The binder covers a largely helical, charge-rich surface of L-rhamnose mutarotase from Staphylococcaceae, where acidic and basic side chains mingle with aromatic ones and a loop runs alongside. It is a 90-residue minibinder. Every structure and binding effect described here is computed, not measured.

Target sequence: MNKIANVMYVKKGCYEEYKKRHDLIWPEMKEMLKNHGVSNYHIYLNEKNGELFTVLDIENQSLYSEIANHKICQEWWDYMADIMYVNSDNSPKYQLLKEVFFLE

Starting binder sequence: EVYIYYPAPGESVEFKVKVDGKEYTAILTVNEDGTVRLKALNSKESFPVKLEDEDGRVYAFRQYADDDDNSYRKYRRIPKAGTKLRVLNQ

Structure prediction before any mutation:
Amino acid sequence: MNKIANVMYVKKGCYEEYKKRHDLIWPEMKEMLKNHGVSNYHIYLNEKNGELFTVLDIENQSLYSEIANHKICQEWWDYMADIMYVNSDNSPKYQLLKEVFFLE
Amino acid sequence: EVYIYYPAPGESVEFKVKVDGKEYTAILTVNEDGTVRLKALNSKESFPVKLEDEDGRVYAFRQYADDDDNSYRKYRRIPKAGTKLRVLNQ
Repeated sequence: MNKIANVMYVKKGCYEEYKKRHDLIWPEMKEMLKNHGVSNYHIYLNEKNGELFTVLDIENQSLYSEIANHKICQEWWDYMADIMYVNSDNSPKYQLLKEVFFLE
Repeated sequence: EVYIYYPAPGESVEFKVKVDGKEYTAILTVNEDGTVRLKALNSKESFPVKLEDEDGRVYAFRQYADDDDNSYRKYRRIPKAGTKLRVLNQ
């Protein structure tokens, strides 16, 4: 298991909607993530500026990398694109974060 | 600016959309059962289309690269037939 962290960005005024959509996450989206080795997926919102800090476990990078090509993932991007900052293909803009401390 | 009107069931609309500098000639088809398909005449690549109604609601559609039968959109917000939509992709 590898742990990764990213930051993504939700638009101002859309914080409650962001939570609502994740509370109602599509069963197919949840199942797709699990089938690609994702677990312990946490998203934390900084309400001052719309930063969404993600922390998750992945089984391996190769399996995780396949998610972006999955139809359900791309449908999720398209669904979320009105409330997030996104690239031209509607994938979320994000920054990979460096782990600087781990305590067992 | 490019505008379209959302088709009635059984109808289609053709329009131009630009994504990452590439122009697509897209056809949006609403099937008789209300399911929706987006297909480019000039490409099989995956690309999104974003459409905005007069209230600022955004609706997204996509051609998928590995399968062009994408009428299945059960979680997606759908405009009513005749809704005036602005194509947001530049």

At the outset, binder R62 lies on a strand against target Q74 and D78, forming a salt bridge with D78 and a hydrogen bond to the backbone of D89. Binder loops reach target W26, E28, K71, E75 and S88. Each candidate is built from and compared with the working design, the best so far, which is initially this starting binder.

## Candidate 1

What does K74F, in a binder loop, do?

Result: Predicted affinity is lower. The lysine forms a salt bridge with target E28, and with phenylalanine the binder has no reliable pose. An uncharged ring probably suits this acidic neighbour poorly. The edit is dropped.

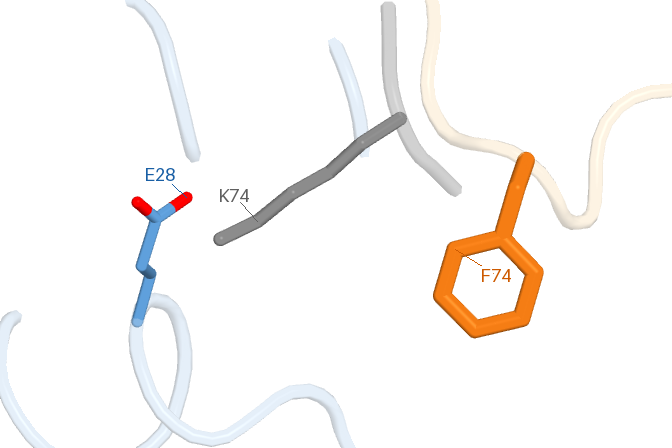
K74F near target E28, with the old side chain gray, the new one orange and target residues blue. The close-ups each come from a single predicted structure, whose polar contacts are dashed; the text follows the consensus of the predictions, so the two can differ.

## Candidate 2

How does V36L + Y75R, in a strand and a loop respectively, fare?

Result: The pair lowers predicted affinity and is discarded. Binder V36 has no steady target contact, while Y75 rests on target W26 and E28 and hydrogen-bonds to E28. The variant's placement is uncertain. Losing the aromatic packing may matter, but the edits are not separated.

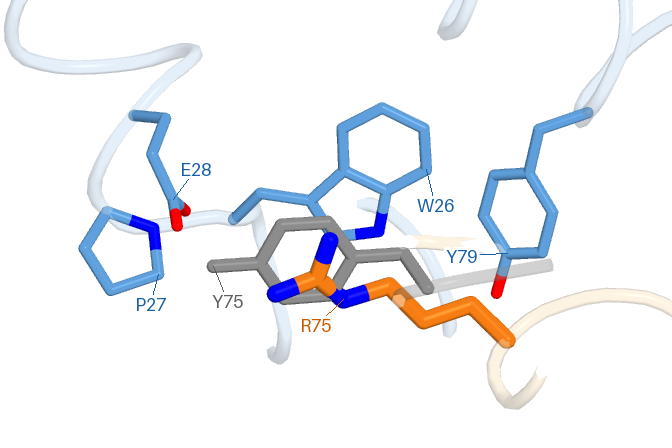
Y75R with target W26, P27, E28 and Y79.

## Candidate 3

What follows from the strand edit F61D?

Result: Predicted affinity is lower, so F61 stays. It makes no lasting contact with the target, yet the variant cannot be placed confidently. Aspartate, a poor strand former, may unsettle the strand carrying binder R62.

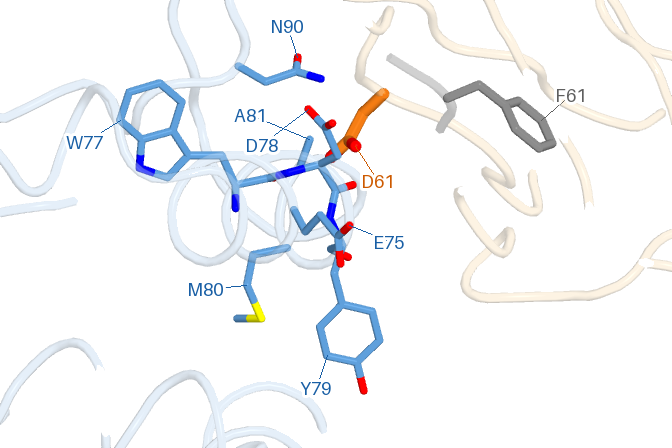
F61D laid onto the earlier pose, near target E75, W77, D78 and Y79.

## Candidate 4

What happens with R77N + Q90S, in a loop and at the binder's C-terminus?

Result: Predicted affinity is far higher, and this becomes the working design. Binder R77 only grazes target D82, and N77, Q90 and S90 have no steady contacts. Elsewhere, binder R76 gains packing on target W26, while R73 approaches the like-charged target K71. Binder Y64 loses its packing and hydrogen bond with target E75, and K74 its salt bridge with target E28. These mixed changes do not readily explain the gain, and neither edit can be credited alone.

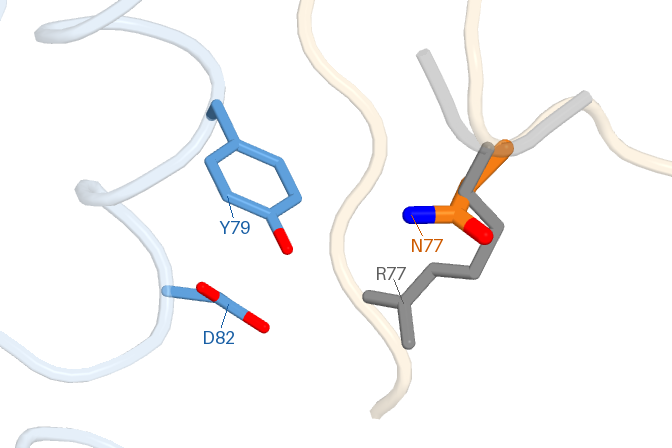
R77N with target Y79 and D82.

## Candidate 5

How do the loop edits R76V + N89Q compare?

Result: Predicted affinity is much lower, and both are rejected. Binder R76 now lies against target W26 and Y79 and pairs with E75, whereas binder N89 has no steady partner. No dependable pose remains. Valine lacks arginine's reach and charge, making it the likelier cause, though it is not tested alone.

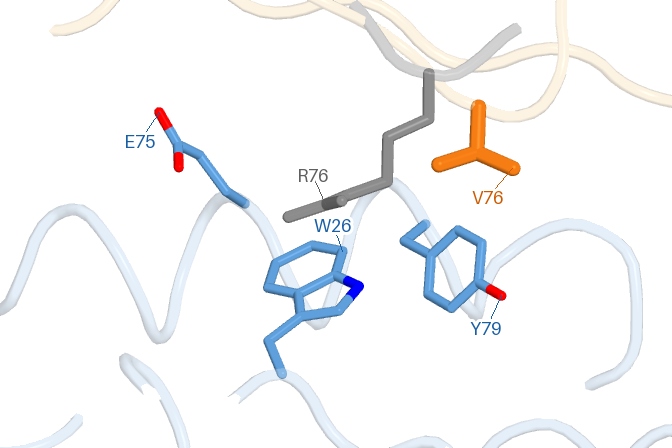
R76V with target W26, E75 and Y79.

## Candidate 6

What is the effect of Y64M, in a loop?

Result: Predicted affinity is higher, and the edit joins the working design. Tyrosine packs against target K71 and Q74; methionine keeps both and adds E75. Binder D20 also settles against target S88, and V58 against target D82. A flexible, unbranched side chain may fit along the aliphatic stems of these helix residues better than a rigid ring.

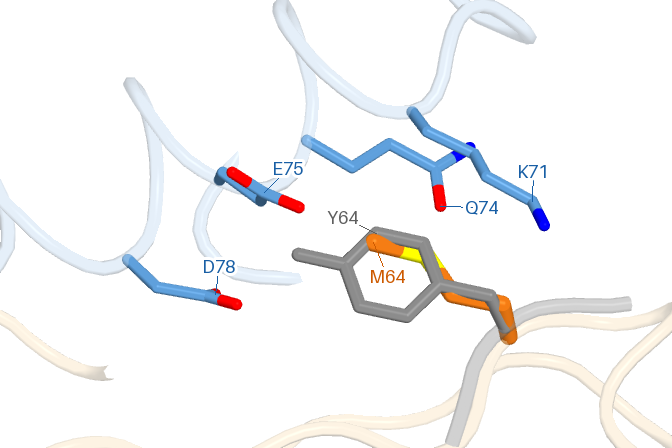
Y64M with target K71, Q74, E75 and D78.

## Candidate 7

Where does the strand-and-loop pair A60K + M64L lead?

Result: It gives a far lower predicted affinity and is not kept. Binder A60 sits against target D78, and M64 against target K71, Q74 and E75. Although lysine could in principle pair with D78, the variant finds no convincing pose. Crowding at 60 or a poorer fit at 64 could be responsible.

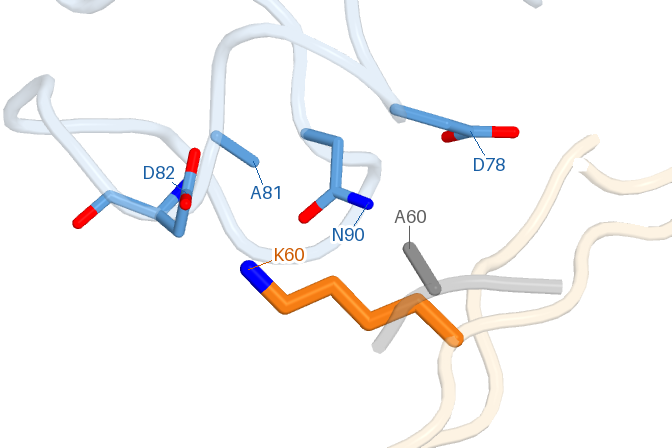
A60K with target D78, A81, D82 and N90.

## Candidate 8

What does K50R, on a strand, change?

Result: Predicted affinity is much lower, so lysine remains. It only brushes target A81, V86 and N90, yet arginine leaves the pose uncertain despite preserving the charge. The larger end group may not fit, but such light contacts do not explain so large an effect.

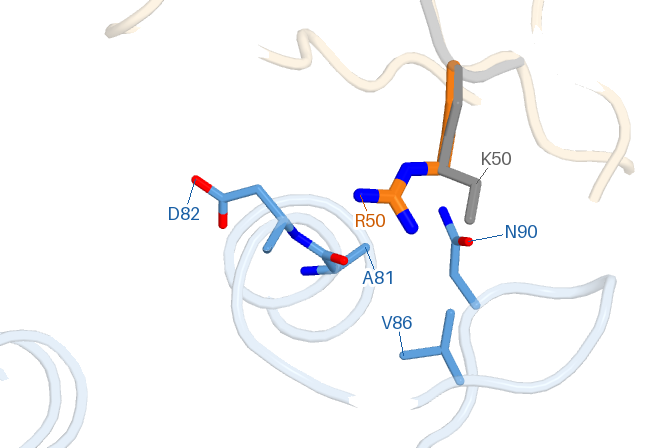
K50R laid onto the earlier pose, with target A81, D82, V86 and N90.

## Candidate 9

How do the strand edits K50H + R62K perform?

Result: Predicted affinity is far lower, and the pair is set aside. Binder K50 is only lightly engaged, but R62 packs on target Q74 and D78, pairs with D78 and hydrogen-bonds to the D89 backbone. The variant has no trustworthy placement. Lysine may be unable to span these partners as a guanidinium group does, although K50H could also contribute.

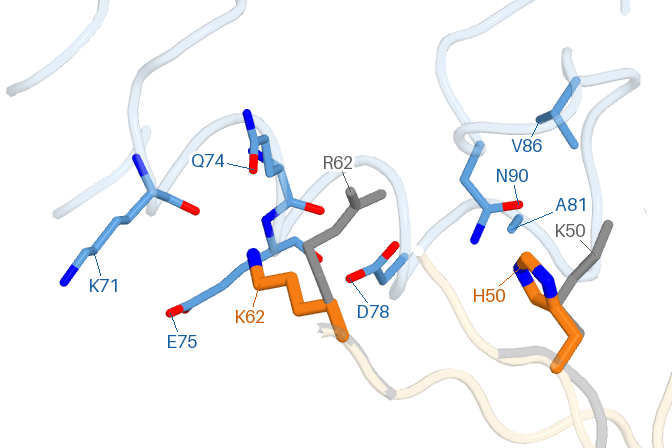
R62K and K50H laid onto the earlier pose, near target Q74, D78, A81, V86 and N90.

## Candidate 10

What comes of P48G + R76K, in a strand and a loop?

Result: Far lower predicted affinity rules out the pair. Binder P48 packs against target D89 and N90, and R76 against target W26 and Y79; afterwards the pose is unresolved. Glycine may loosen the strand, while lysine lacks the flat end group that suits aromatic rings. Either could matter.

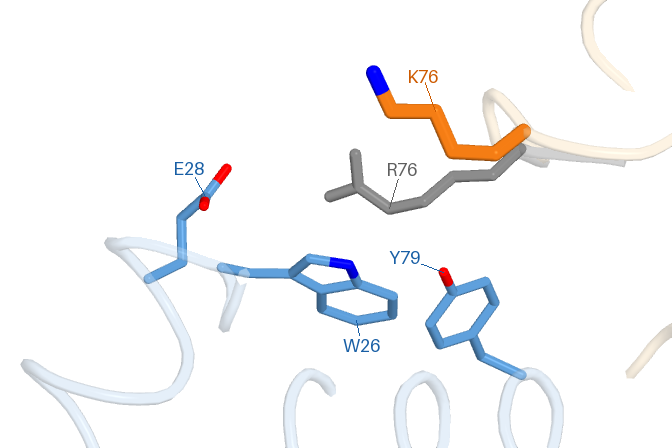
R76K laid onto the earlier pose, with target W26, E28 and Y79.

## Candidate 11

What does the loop edit M64L do alone?

Result: Predicted affinity is much lower, and methionine stays. Leucine retains target K71 but loses Q74 and E75. Binder R73 gains a salt bridge with target E75, and D20 trades packing on target S88 for a hydrogen bond, without compensating. The shorter, branched side chain probably follows the helix less well. This edit could by itself account for a large drop in candidate 7.

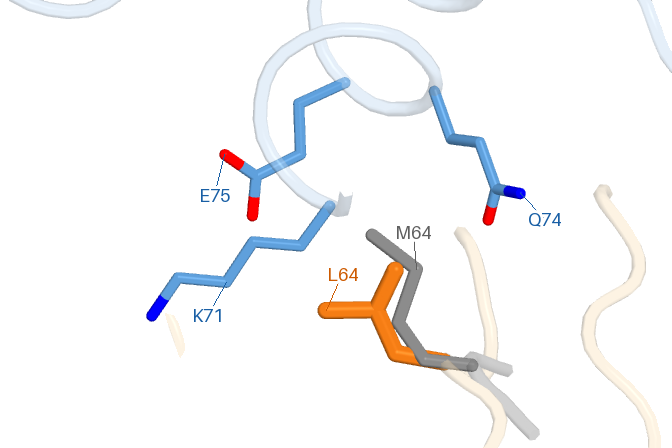
M64L with target K71, Q74 and E75.

## Candidate 12

How does the strand-and-loop pair A60L + D66R turn out?

Result: With predicted affinity far lower, neither edit is retained. Alanine's packing on target D78 gives way to leucine's glancing contact with D78 and N90. Binder D66 has no steady contact, and R66 just skims target N69. The binder shifts, losing the packing of D20, V58 and R76 on target S88, D82 and Y79 respectively. Bulk at 60 may displace it, though neither lysine nor leucine is tested there alone.

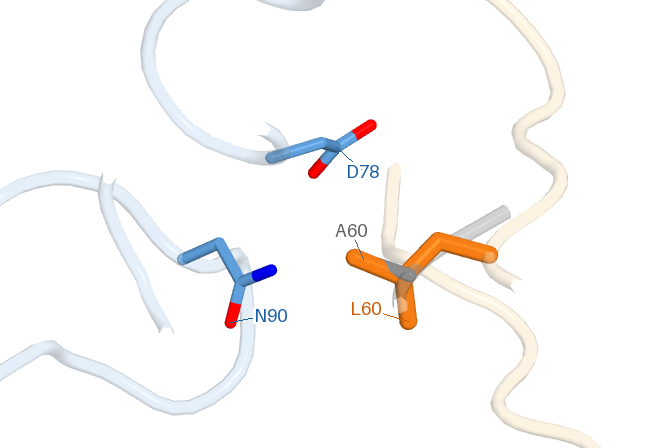
A60L with target D78 and N90.

## Candidate 13

What follows from P48A, on a strand?

Result: Predicted affinity is higher, and the working design takes up the edit. Proline packs on target D89 and N90, alanine only on D89. Binder D20 exchanges packing on target S88 for a hydrogen bond, while binder S46 loses its hydrogen bond to target Q74 and M64 its packing there. The contacts offer no clear explanation; alanine may suit the strand's backbone better.

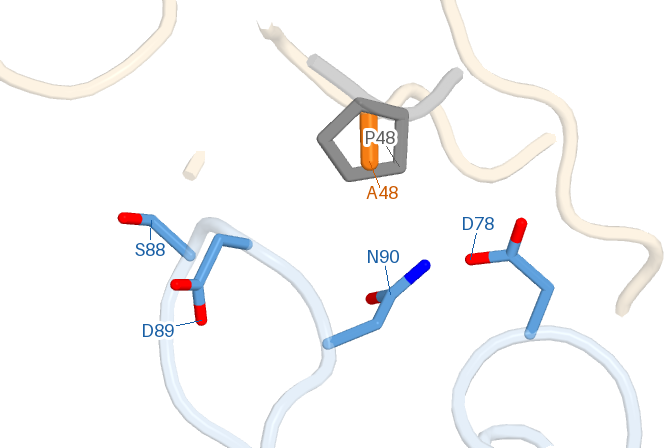
P48A with target D78, S88, D89 and N90.

## Candidate 14

How does the loop edit R76W compare?

Result: Predicted affinity is far lower, so arginine is kept. Tryptophan packs on the same target residues, W26 and Y79, and binder N77 even gains a hydrogen bond to the Y79 backbone. Lost contacts therefore do not explain the drop. Arginine's charged, flat tip may matter among these rings and the nearby acids.

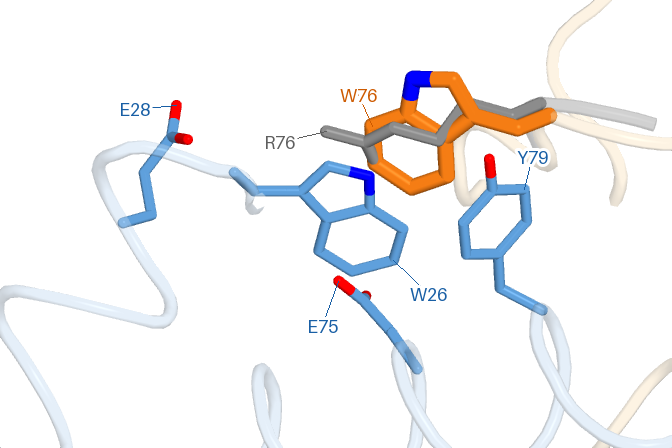
R76W with target W26, E28, E75 and Y79.

## Candidate 15

What does D20E, in a loop, bring?

Result: It brings much lower predicted affinity and is dropped. Aspartate hydrogen-bonds to target S88, but with glutamate the binder cannot be positioned reliably. The charge is unchanged, so the extra methylene may spoil the geometry.

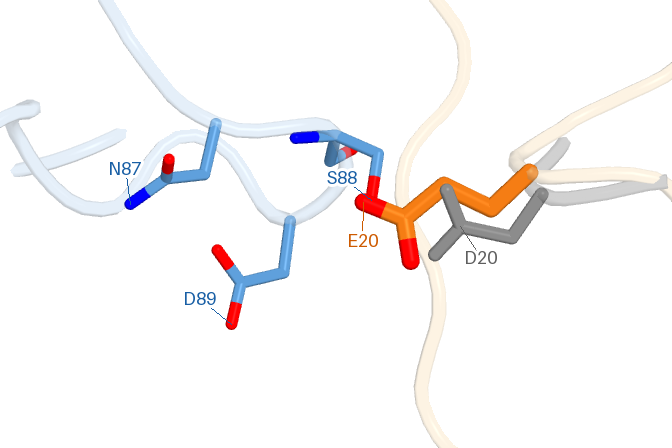
D20E laid onto the earlier pose, with target N87, S88 and D89.

## Candidate 16

What happens with D20L at the same position?

Result: Predicted affinity is far lower here too, and D20 stays. Leucine's side chain cannot hydrogen-bond to target S88, and no firm pose emerges. Together with glutamate, this suggests that the position needs both short reach and a polar tip.

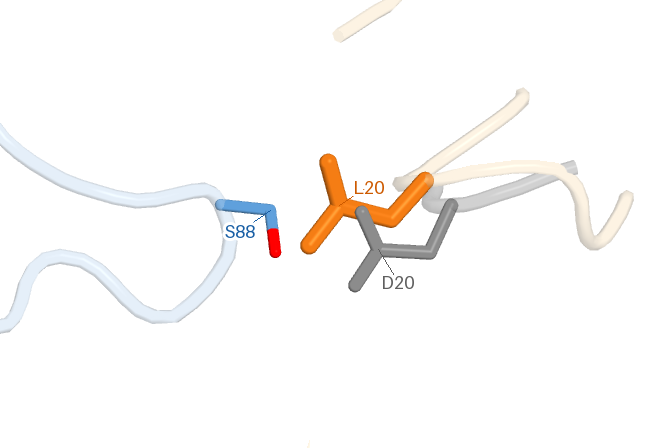
D20L laid onto the earlier pose, beside target S88.

## Candidate 17

How does the strand-and-loop pair A48S + N77D fare?

Result: The pair is rejected, with much lower predicted affinity. Binder A48 rests on target D89, and N77 by now packs on target Y79; the variant's pose is doubtful. Added negative charge near an acidic surface may be unfavorable, but the serine's share is unknown.

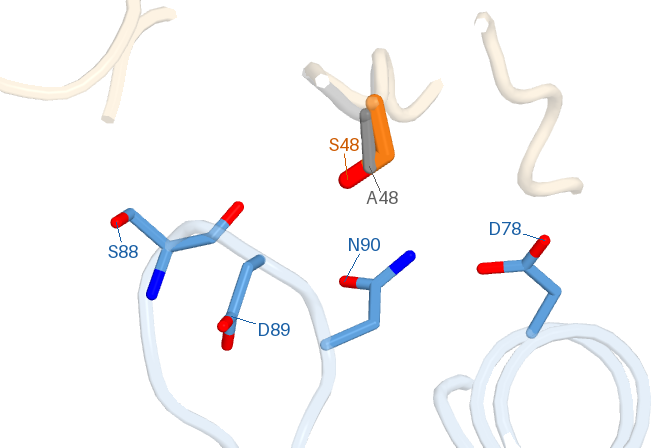
A48S laid onto the earlier pose, with target D78, S88, D89 and N90.

## What this target wants

The best design overall is candidate 13, carrying P48A + Y64M + R77N + Q90S. Its predicted affinity is far higher than the starting binder's, and its modelled interface is confident.

Final binder sequence: EVYIYYPAPGESVEFKVKVDGKEYTAILTVNEDGTVRLKALNSKESFAVKLEDEDGRVYAFRQMADDDDNSYRKYRNIPKAGTKLRVLNS

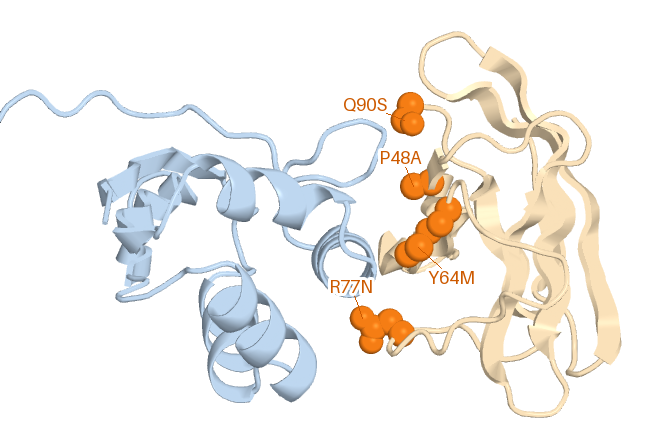
The final complex, with the target pale blue, the binder pale orange and side chains that differ from the start as orange spheres.

The predictions favor arginine at binder position 62, bridging target D78 and the D89 backbone, and at 76, against target W26 and Y79. They favor a short hydrogen-bonding aspartate at 20 for target S88, flexible methionine at 64 beside target K71, and small alanines at 48 and 60 against target D89 and D78. Around these, binder V58 packs on target D82, R73 pairs with target E75, and N77 and S90, favored only as a pair, rest on target Y79 and S88.

The predictions disfavor tryptophan at 76, leucine at 64, glutamate or leucine at 20, arginine at 50, phenylalanine at 74 and aspartate at 61. Evidence against bulk at 60 or lysine at 62 and 76 is weaker, since it comes from paired edits. On this surface, the predictions favor matching a side chain's length and shape as well as its charge or hydrophobicity.